# A nanobody against an Achromobacter tyrosine recombinase domain protein

The target, a Tyr recombinase domain-containing protein from Achromobacter: MSEVLQVVQHIDEHFNAIWRNYFEVAFFTGVRPSEQIALQWPRVDLSREQIRIDRALVRRHNKATKTYKSRDVDLQGPALEAIRRQRQLTFEPGGHVFLNPETGKPFVDTADAVRKVLRPTLAALGIREAALYAEHLPPPEA

The starting nanobody: QVQLQESGGGLVQPGGSLRLSCAASGTTLSRRIVGWYRQAPGKERELVASILNERATNYAESVEGRFTISRDNVKNTLYLQMNSLKPEDTAMYYCRDERTGSWGQGTQVTVSS

The predicted pose of the binder on its target:
């Protein structure tokens, strides 16, 4: 079993469906955390099995930030299934794909995913965090 | 200590109705993403209905139009009204609070003639 699948299964078992789906999308699409928390349902095209990445959270004033380039990212395998499951939890017209399970509202930063979920999971599984960043997660944005 | 207690399951004929309840203690269900899951024998557990907020609910395609999820914030209780029941709805039904990830013990729903 790959380390990614162990991480996802641990999160599903010890946290919740929102965090499980979040990390499956992260691992299997490679989108940046700031892009992922900004993703909204109008950018999800399930008929084409793609998401459009056209914005990122930059400071608390992200809604004023312009995305200077966009791209389409294919959803395959676990990421596609994760988006389908996530829709049943958080869909509303124009809403965010990922919501903070503590508040029910969009995330305001990327820190909780790493500090509260990923690091405890890696510690429980004995997996080095640097290996995931090198192979499965994009580097932090410059 | 978080506890979720499902009730209201039972045996009904096709076309019948049941109302499931999930009473919560040790956590508050208001303003939380909460839902009902079900698991039929030999199948994976699946989400059937969820409340995102007071005005946003989502349903699996297989139950849309027949099931209604609701929440009573005073009683701290989640409900699932199940109408026009079919044999395919036979399963153990669980509630889940997505903040804590907690599950209840489940309540059995059996739809058969």
């Amino acid at each position: 079993m790959s380390e990614v699948l162990q991480v996802v299964q641990h999160i599903d078992e010890h946290f919740n469906a929102i965090w499980r789906n979040y990390f499956e999308v992260a691992f299997f699409t490679g989108v940046r955390p700031s892009e992922q928390i900004a993703l909204q349902w109008p950018r999800v095209d399930l008929s084409r099995e793609q998401i459009r990445i056209d914005r990122a959270l930059v400071r608390r004033h992200n809604k004023a930030t312009k995305t200077y380039k966009s791209r389409d990212v294919d959803l395959q395998g676990p990421a596609l299934e994760a988006i389908r499951r996530q829709r049943q939890l958080t869909f509303e017209p124009g809403g965010h794909v990922f919501l903070n399970p503590e508040t029910g509202k969009p995330f305001v930063d990327t820190a909780d995913a790493v500090r509260k979920v990923l690091r405890p999971t890696l510690a429980a599984l004995g997996i080095r965090e640097a290996a995931l960043y090198a192979e499965h997660l994009p580097p932090p944005e410059a | 200590q978080v506890q979720l207690q499902e009730s209201g399951g039972g045996l009904v004929q096709p076309g019948g109705s049941l109302r499931l309840s999930c009473a919560a203690s040790g956590t508050t269900l208001s303003r939380r993403i909460v839902g009902w899951y079900r698991q039929a024998p030999g199948k994976e557990r699946e989400l059937v209905a969820s409340i995102l907020n007071e005005r946003a609910t989502n349903y699996a395609e297989s139950v849309e139009g027949r099931f209604t999820i609701s929440r009573d914030n005073v009683k701290n209780t989640l409900y699932l009204q199940m109408n026009s029941l079919k044999p395919e709805d036979t399963a153990m039904y669980y509630c889940r609070d997505e903040r804590t990830g907690s599950w209840g013990q489940g309540t059995q729903v059996t739809v058969s003639s």

The site combines helical and loop residues in two stretches of the target, Asp12 to Ile18 and Arg87 to Lys105. The nanobody meets it with all three complementarity-determining regions (CDRs) and framework Leu47. Numbering is sequential along each chain, with no antibody scheme applied.

Every structure here is predicted, and every binding outcome is inferred from those predictions rather than measured. Each design is compared with its parent, the best design up to that point.

## Arginine 96 to glutamine

The binder's Arg96, in CDR3, hydrogen-bonds to the backbone of target Asp12 and rests against Asn16. Due to the mutation, the predicted interaction is severely undermined. No reliable binding mode emerges, perhaps because the shorter, neutral glutamine cannot reproduce arginine's bond.

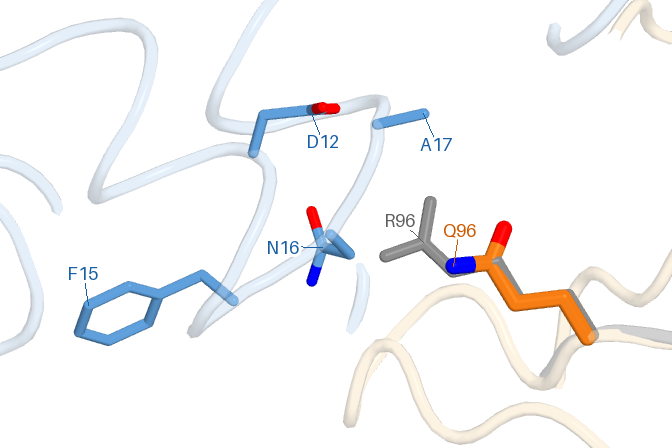
Arginine 96 (gray) to glutamine (orange), overlaid on the parent's pose, with target Asp12, Phe15, Asn16 and Ala17 in blue. Throughout, dashed lines are the polar contacts of just the one model drawn; the discussion ignores those that don't recur across predictions.

## Leucine 52 to isoleucine, arginine 99 to lysine, glycine 101 to asparagine

In CDR2, Leu52 lies against target Thr90, Glu92 and Leu99. In CDR3, Arg99 contacts target Pro101 and forms a salt bridge with Glu102, while Gly101 grazes Phe15 and Asn16.

Against the parent, this variant loses heavily on predicted affinity. Ile52 no longer reaches target Leu99, Lys99 keeps the salt bridge but leaves Pro101, and Asn101 remains peripheral. Reduced packing may be responsible, though no single mutation can be blamed.

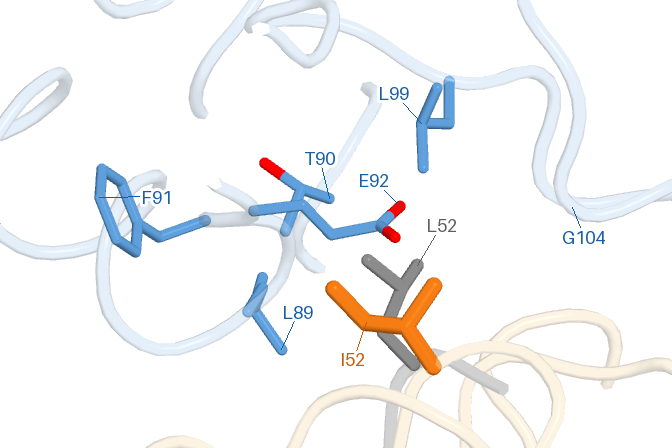
Leucine 52 to isoleucine, with target Thr90, Glu92 and Leu99.

## Arginine 96 to threonine

Threonine replaces the arginine that reaches the backbone of target Asp12. The mutation appears highly detrimental to predicted binding. The complex cannot be modelled with confidence, and a short, branched side chain probably cannot span the gap.

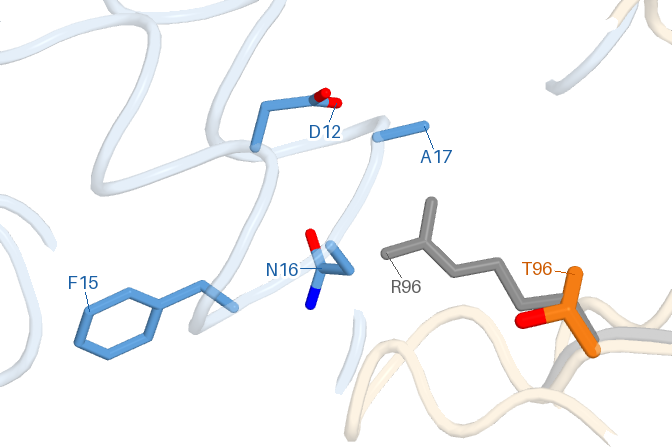
Arginine 96 to threonine, overlaid on the parent's pose, near target Asp12 and Asn16.

## Isoleucine 33 to aspartate, asparagine 58 to lysine, arginine 99 to serine

Ile33, in CDR1, touches target Leu99. Asn58, in CDR2, contacts Gln88 and bonds to the Phe91 backbone, and Arg99 pairs with Glu102.

As for these mutations, the binder ends up binding far worse in the prediction, with no dependable pose. Placing a charge beside a leucine and removing a salt bridge are both plausible costs, but they are not separated here.

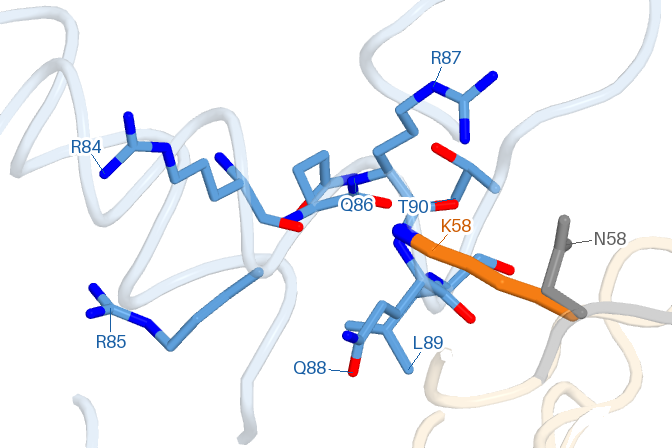
Asparagine 58 to lysine, overlaid on the parent's pose, near target Arg87, Gln88 and Leu89.

## Leucine 52 to isoleucine, glutamate 98 to alanine, glycine 101 to serine

Leu52 covers target Thr90, Glu92 and Leu99. Glu98, in CDR3, contacts Leu89 and bonds to the Ala17 backbone, while its own backbone bonds to Asn16. Gly101 makes only glancing contact.

Consider the three mutations together: relative to the parent, predicted affinity is sharply lowered. No convincing complex forms. Alanine lacks glutamate's reach and polar tip, although the other changes may also contribute.

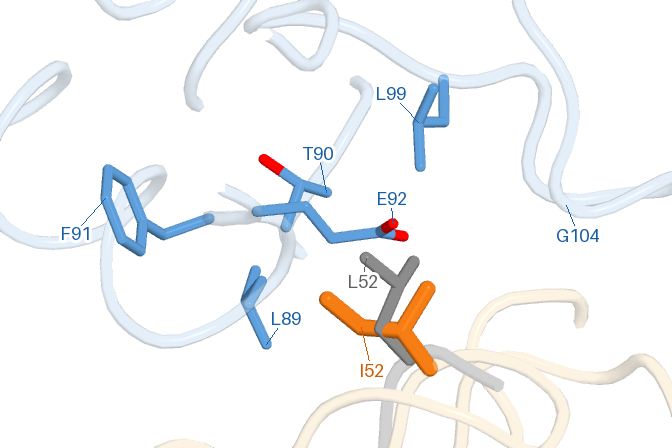
Leucine 52 to isoleucine, beside target residues Leu89 to Glu92, Leu99 and Gly104.

## Leucine 52 to methionine, asparagine 58 to threonine, arginine 96 to tyrosine

Leu52 and Asn58 lie along the target segment from Gln88 to Glu92, and Arg96 bonds to the Asp12 backbone. For predicted binding, this combination is strongly detrimental. The nanobody has no well-defined placement. Judging from the single mutations, losing Arg96 could suffice, so little is learned about the other positions.

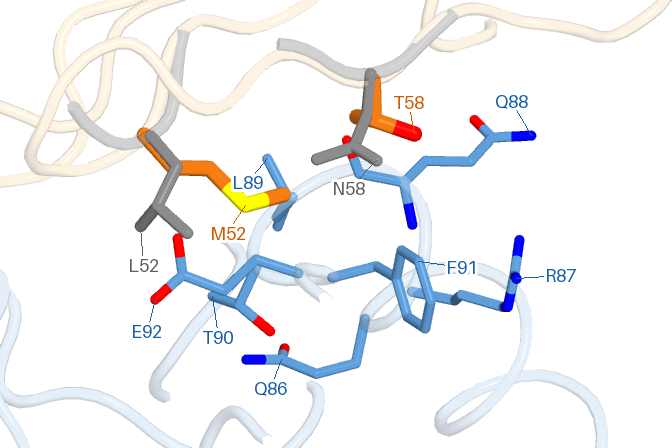
Leucine 52 to methionine and asparagine 58 to threonine, overlaid on the parent's pose, along target Gln86 to Glu92.

## Asparagine 53 to arginine, alanine 56 to arginine, threonine 100 to serine

In CDR2, Asn53 hydrogen-bonds to target Glu92, which Ala56 only brushes. Thr100, in CDR3, skims Phe15.

Due to these mutations, the predicted interaction is reinforced, and this design becomes the parent. Arg53 forms a salt bridge with Glu92, rests on Gly104 and bonds to its backbone. Arg56 lies against Phe91 and bonds to its backbone, while Ser100 stays marginal. Long hydrogen-bond donors seem to suit these target loops, though the credit cannot be divided.

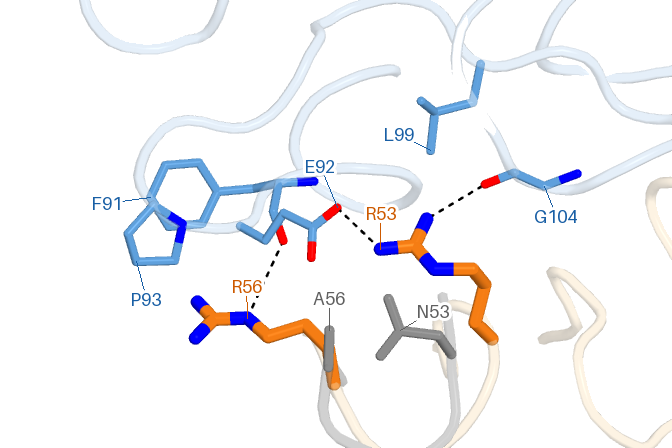
Asparagine 53 to arginine and alanine 56 to arginine, with target Phe91, Glu92 and Gly104.

## Glutamate 98 to glutamine

Glu98 bonds to target Asn16 and Ala17 and touches Leu89. Against the parent, the glutamine variant roughly ties on predicted affinity and is not carried forward. Gln98 preserves those contacts and adds packing against Asn16 and Ile18. Shape and hydrogen bonding apparently matter more here than negative charge.

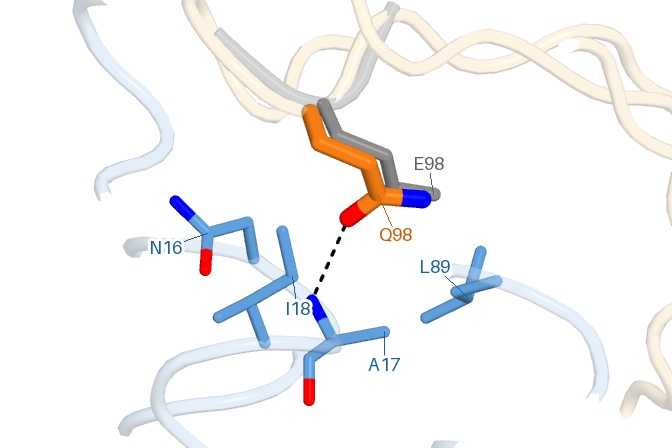
Glutamate 98 to glutamine, with target Asn16, Ala17, Ile18 and Leu89.

## Arginine 56 to tyrosine

Arg56 leans on target Phe91 and bonds to its backbone. Tyrosine appears very detrimental to predicted binding. It gives up Phe91 and settles against Glu92. A rigid, neutral ring may be a poor substitute for a flexible cation beside this acidic residue.

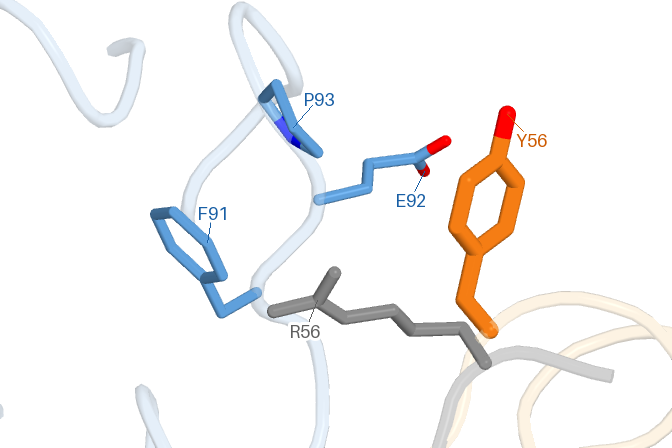
Arginine 56 to tyrosine, with target Phe91, Glu92 and Pro93.

## Arginine 96 to tryptophan

In the current parent, Arg96 bonds to the backbones of target Asp12 and Phe15 and contacts Asn16. With tryptophan, the binder ends up binding far worse in the model, and its position is uncertain. Bulk alone seems unable to replace a guanidinium group donating hydrogen bonds to backbone carbonyls.

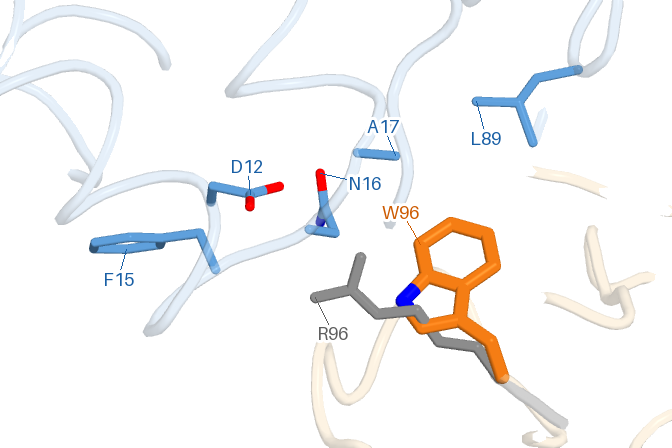
Arginine 96 to tryptophan, overlaid on the parent's pose, near target Asp12, Phe15 and Asn16.

## Arginine 53 to serine, asparagine 58 to glutamate, arginine 96 to lysine

Arg53 engages target Glu92 and Gly104, Asn58 touches Gln88, and Arg96 holds the Asp12 and Phe15 backbones. Taken together, the mutations greatly lower predicted affinity, leaving no credible pose. Keeping a positive charge at position 96 does not preserve this design, but the accompanying changes prevent a verdict on lysine itself.

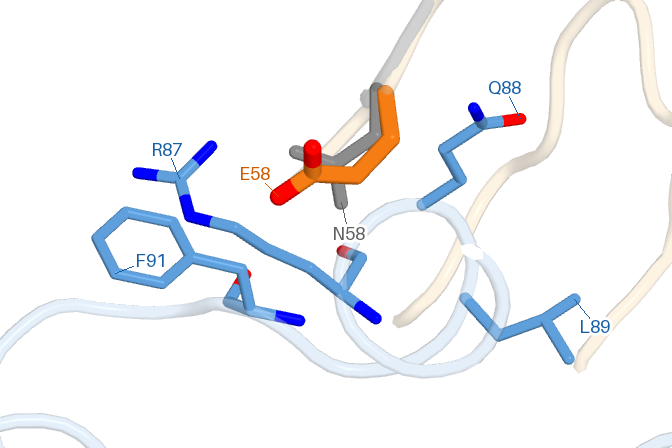
Asparagine 58 to glutamate, overlaid on the parent's pose, near target Arg87, Gln88, Leu89 and Phe91.

## Isoleucine 33 to phenylalanine, arginine 53 to lysine, serine 100 to glycine

Ile33 now sits against target Leu89, Leu99 and Gly104. Arg53 engages Glu92 and Gly104, and Ser100 grazes Phe15.

For predicted binding, these mutations are severely detrimental. Phe33 additionally reaches target Ile18, Thr90 and Pro101, and binder Arg45 gains a salt bridge with Glu13. Lys53 keeps Glu92 but loses Gly104, while Gly100 remains marginal. Elsewhere, binder Leu52 trades Glu92 for Leu89, Arg56 stops packing against Phe91, and Arg96 slips off Asn16. The larger ring may displace its neighbors, though its effect is not isolated.

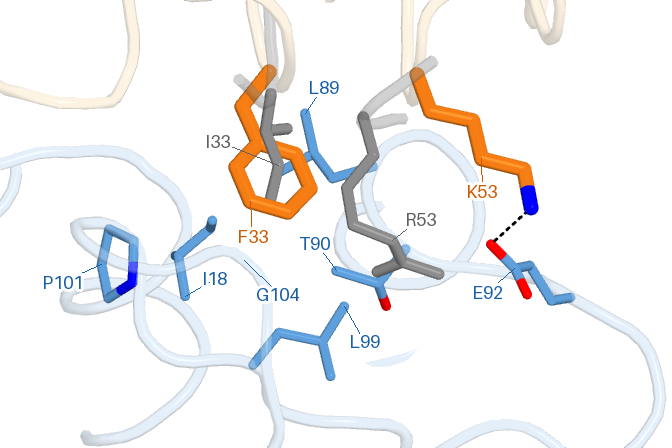
Isoleucine 33 to phenylalanine and arginine 53 to lysine, with target Ile18, Leu89, Glu92, Leu99 and Gly104.

## Leucine 52 to valine

Leu52 spans target Thr90, Glu92 and Leu99. Due to the change to valine, the predicted interaction is undermined. Val52 falls short of Leu99, and a new bond from binder Ser50 to the Leu89 backbone does not compensate. Valine, like isoleucine, branches close to the backbone, which may fit this surface less well.

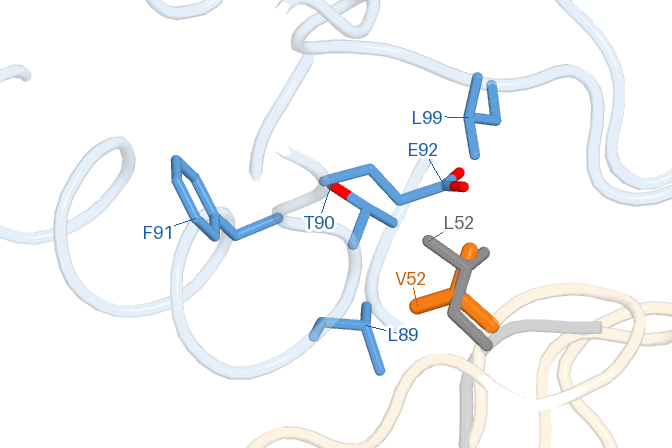
Leucine 52 to valine, with target Thr90, Glu92 and Leu99.

## Arginine 55 to aspartate

Arg55, in CDR2, has no persistent contact with the target. Against the parent, the aspartate variant wins on predicted affinity and becomes the new parent.

Asp55 makes no lasting contact either, but its neighbors shift. Arg53 gives up the Glu92 salt bridge and the Gly104 hydrogen bond, bonds to the Thr103 backbone, and approaches the like-charged Lys105. Arg56 moves from Phe91 to Glu92 and Pro93, and Ser50 bonds to the Leu89 backbone. These contacts do not clearly explain the gain; relief of charge repulsion within an arginine-rich loop is one possibility.

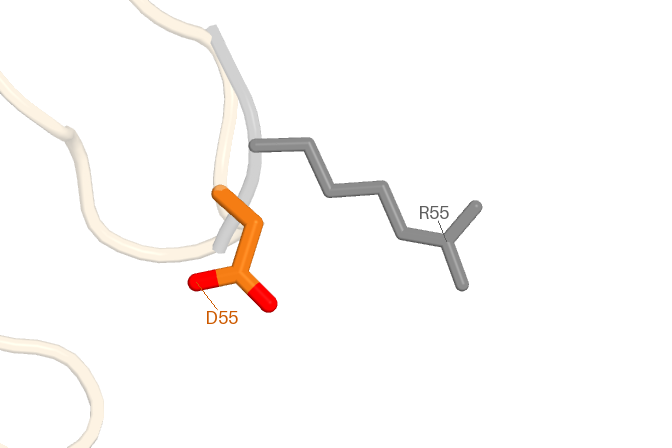
Arginine 55 to aspartate, with no target residue near enough to be drawn.

## Arginine 99 to glutamate

Arg99 rests on target Pro101 and pairs with Glu102. Glutamate appears deeply detrimental to predicted binding, and no trustworthy pose remains. The charge reversal probably turns attraction to Glu102 into repulsion.

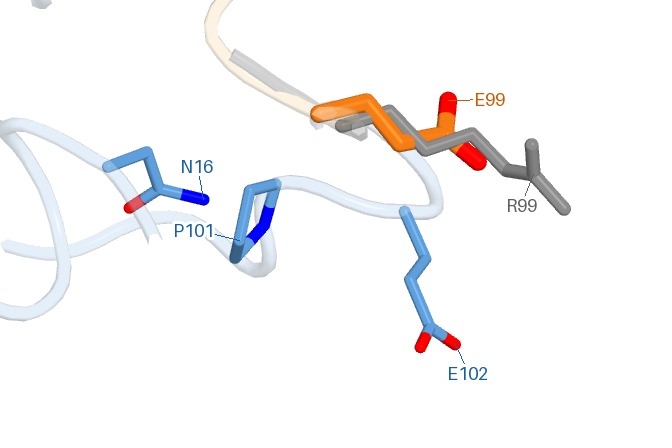
Arginine 99 to glutamate, with target Asn16, Pro101 and Glu102.

## Arginine 96 to tryptophan, alongside Asp55

In this parent, Arg96 still bonds to the target's Asp12 backbone and touches Asn16. As for tryptophan here, the binder again ends up with far worse predicted binding and no settled pose. The altered CDR2 apparently does not relieve the dependence on this arginine.

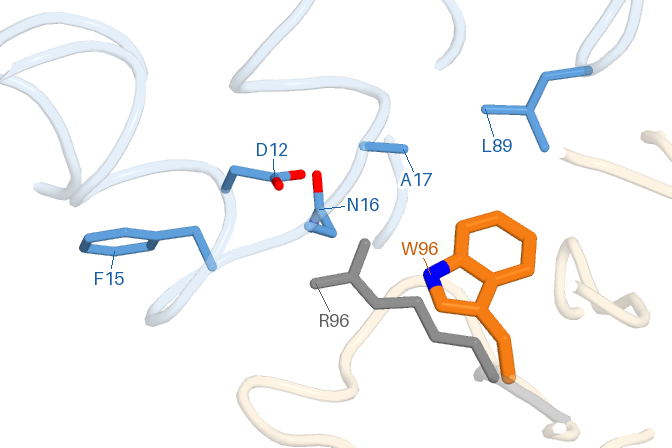
Arginine 96 to tryptophan, overlaid on the parent's pose, with target Asp12, Phe15, Asn16 and Leu89.

## Arginine 53 to asparagine, arginine 56 to threonine, arginine 99 to lysine

Arg53 contacts target Thr103, Gly104 and Lys105, Arg56 lies on Glu92 and Pro93, and Arg99 pairs with Glu102.

Relative to the parent, the predicted affinity of this binder is lowered. Asn53 and Thr56 scarcely reach the target, and Lys99 keeps its packing but loses the salt bridge. Binder Leu52 regains target Leu99 and Asn58 regains Gln88, but Ile33 loses Gly104 and Ser50 its bond to Leu89. The loss plausibly reflects arginine's reach, without singling out a position.

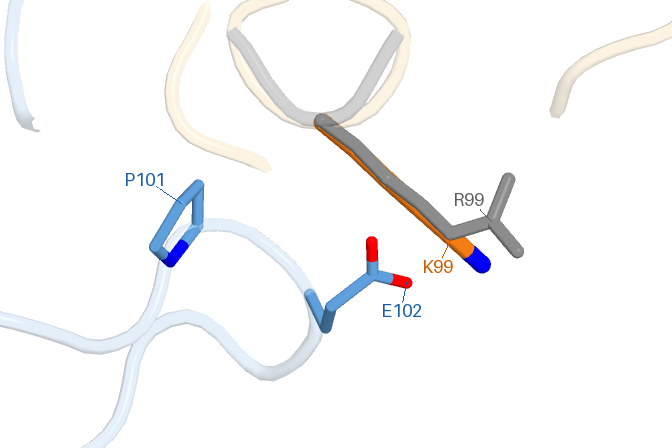
Arginine 99 to lysine, with target Pro101 and Glu102.

## What the target asks of a binder

The best design overall carries Arg53, Asp55, Arg56 and Ser100. Its interface is confidently modelled, and its predicted binding is far better than that of the starting nanobody.

Its sequence: QVQLQESGGGLVQPGGSLRLSCAASGTTLSRRIVGWYRQAPGKERELVASILREDRTNYAESVEGRFTISRDNVKNTLYLQMNSLKPEDTAMYYCRDERSGSWGQGTQVTVSS

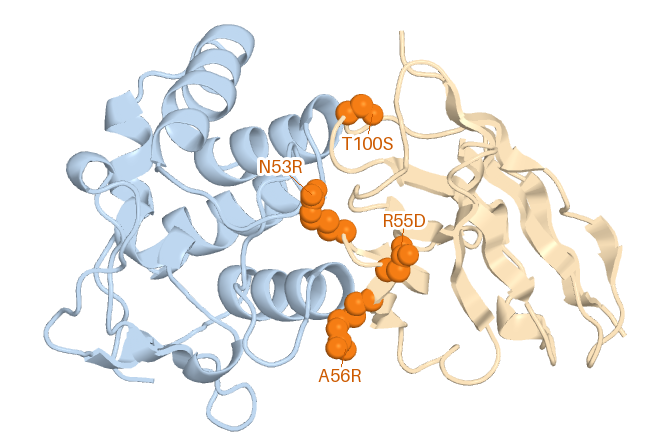
The final complex, with the target pale blue, the binder pale orange and the side chains that differ from the start as orange spheres.

In CDR3, the predictions favor arginine at position 96, facing the target's Asp12 backbone, and at position 99, facing Glu102. Position 98 accepts glutamate or glutamine, either of which bonds to the backbone of target Ala17.

Elsewhere they favor aliphatic side chains: Ile33 against target Leu89 and Leu99, Leu47 against Gln88 and Leu89, and Leu52 against Thr90 and Glu92. Ser50 and Asn58 supply hydrogen bonds to the target backbone, although neither they nor Ile33 and Leu47 are varied alone. Arginines at 53 and 56 reach the target's loops, and aspartate is preferred to arginine between them at 55.

The predictions argue against replacing Arg96, placing an acid at 99, shortening Leu52 or putting tyrosine at 56. They also caution against choosing a side chain for its extra contacts, which may come at the expense of its neighbors'.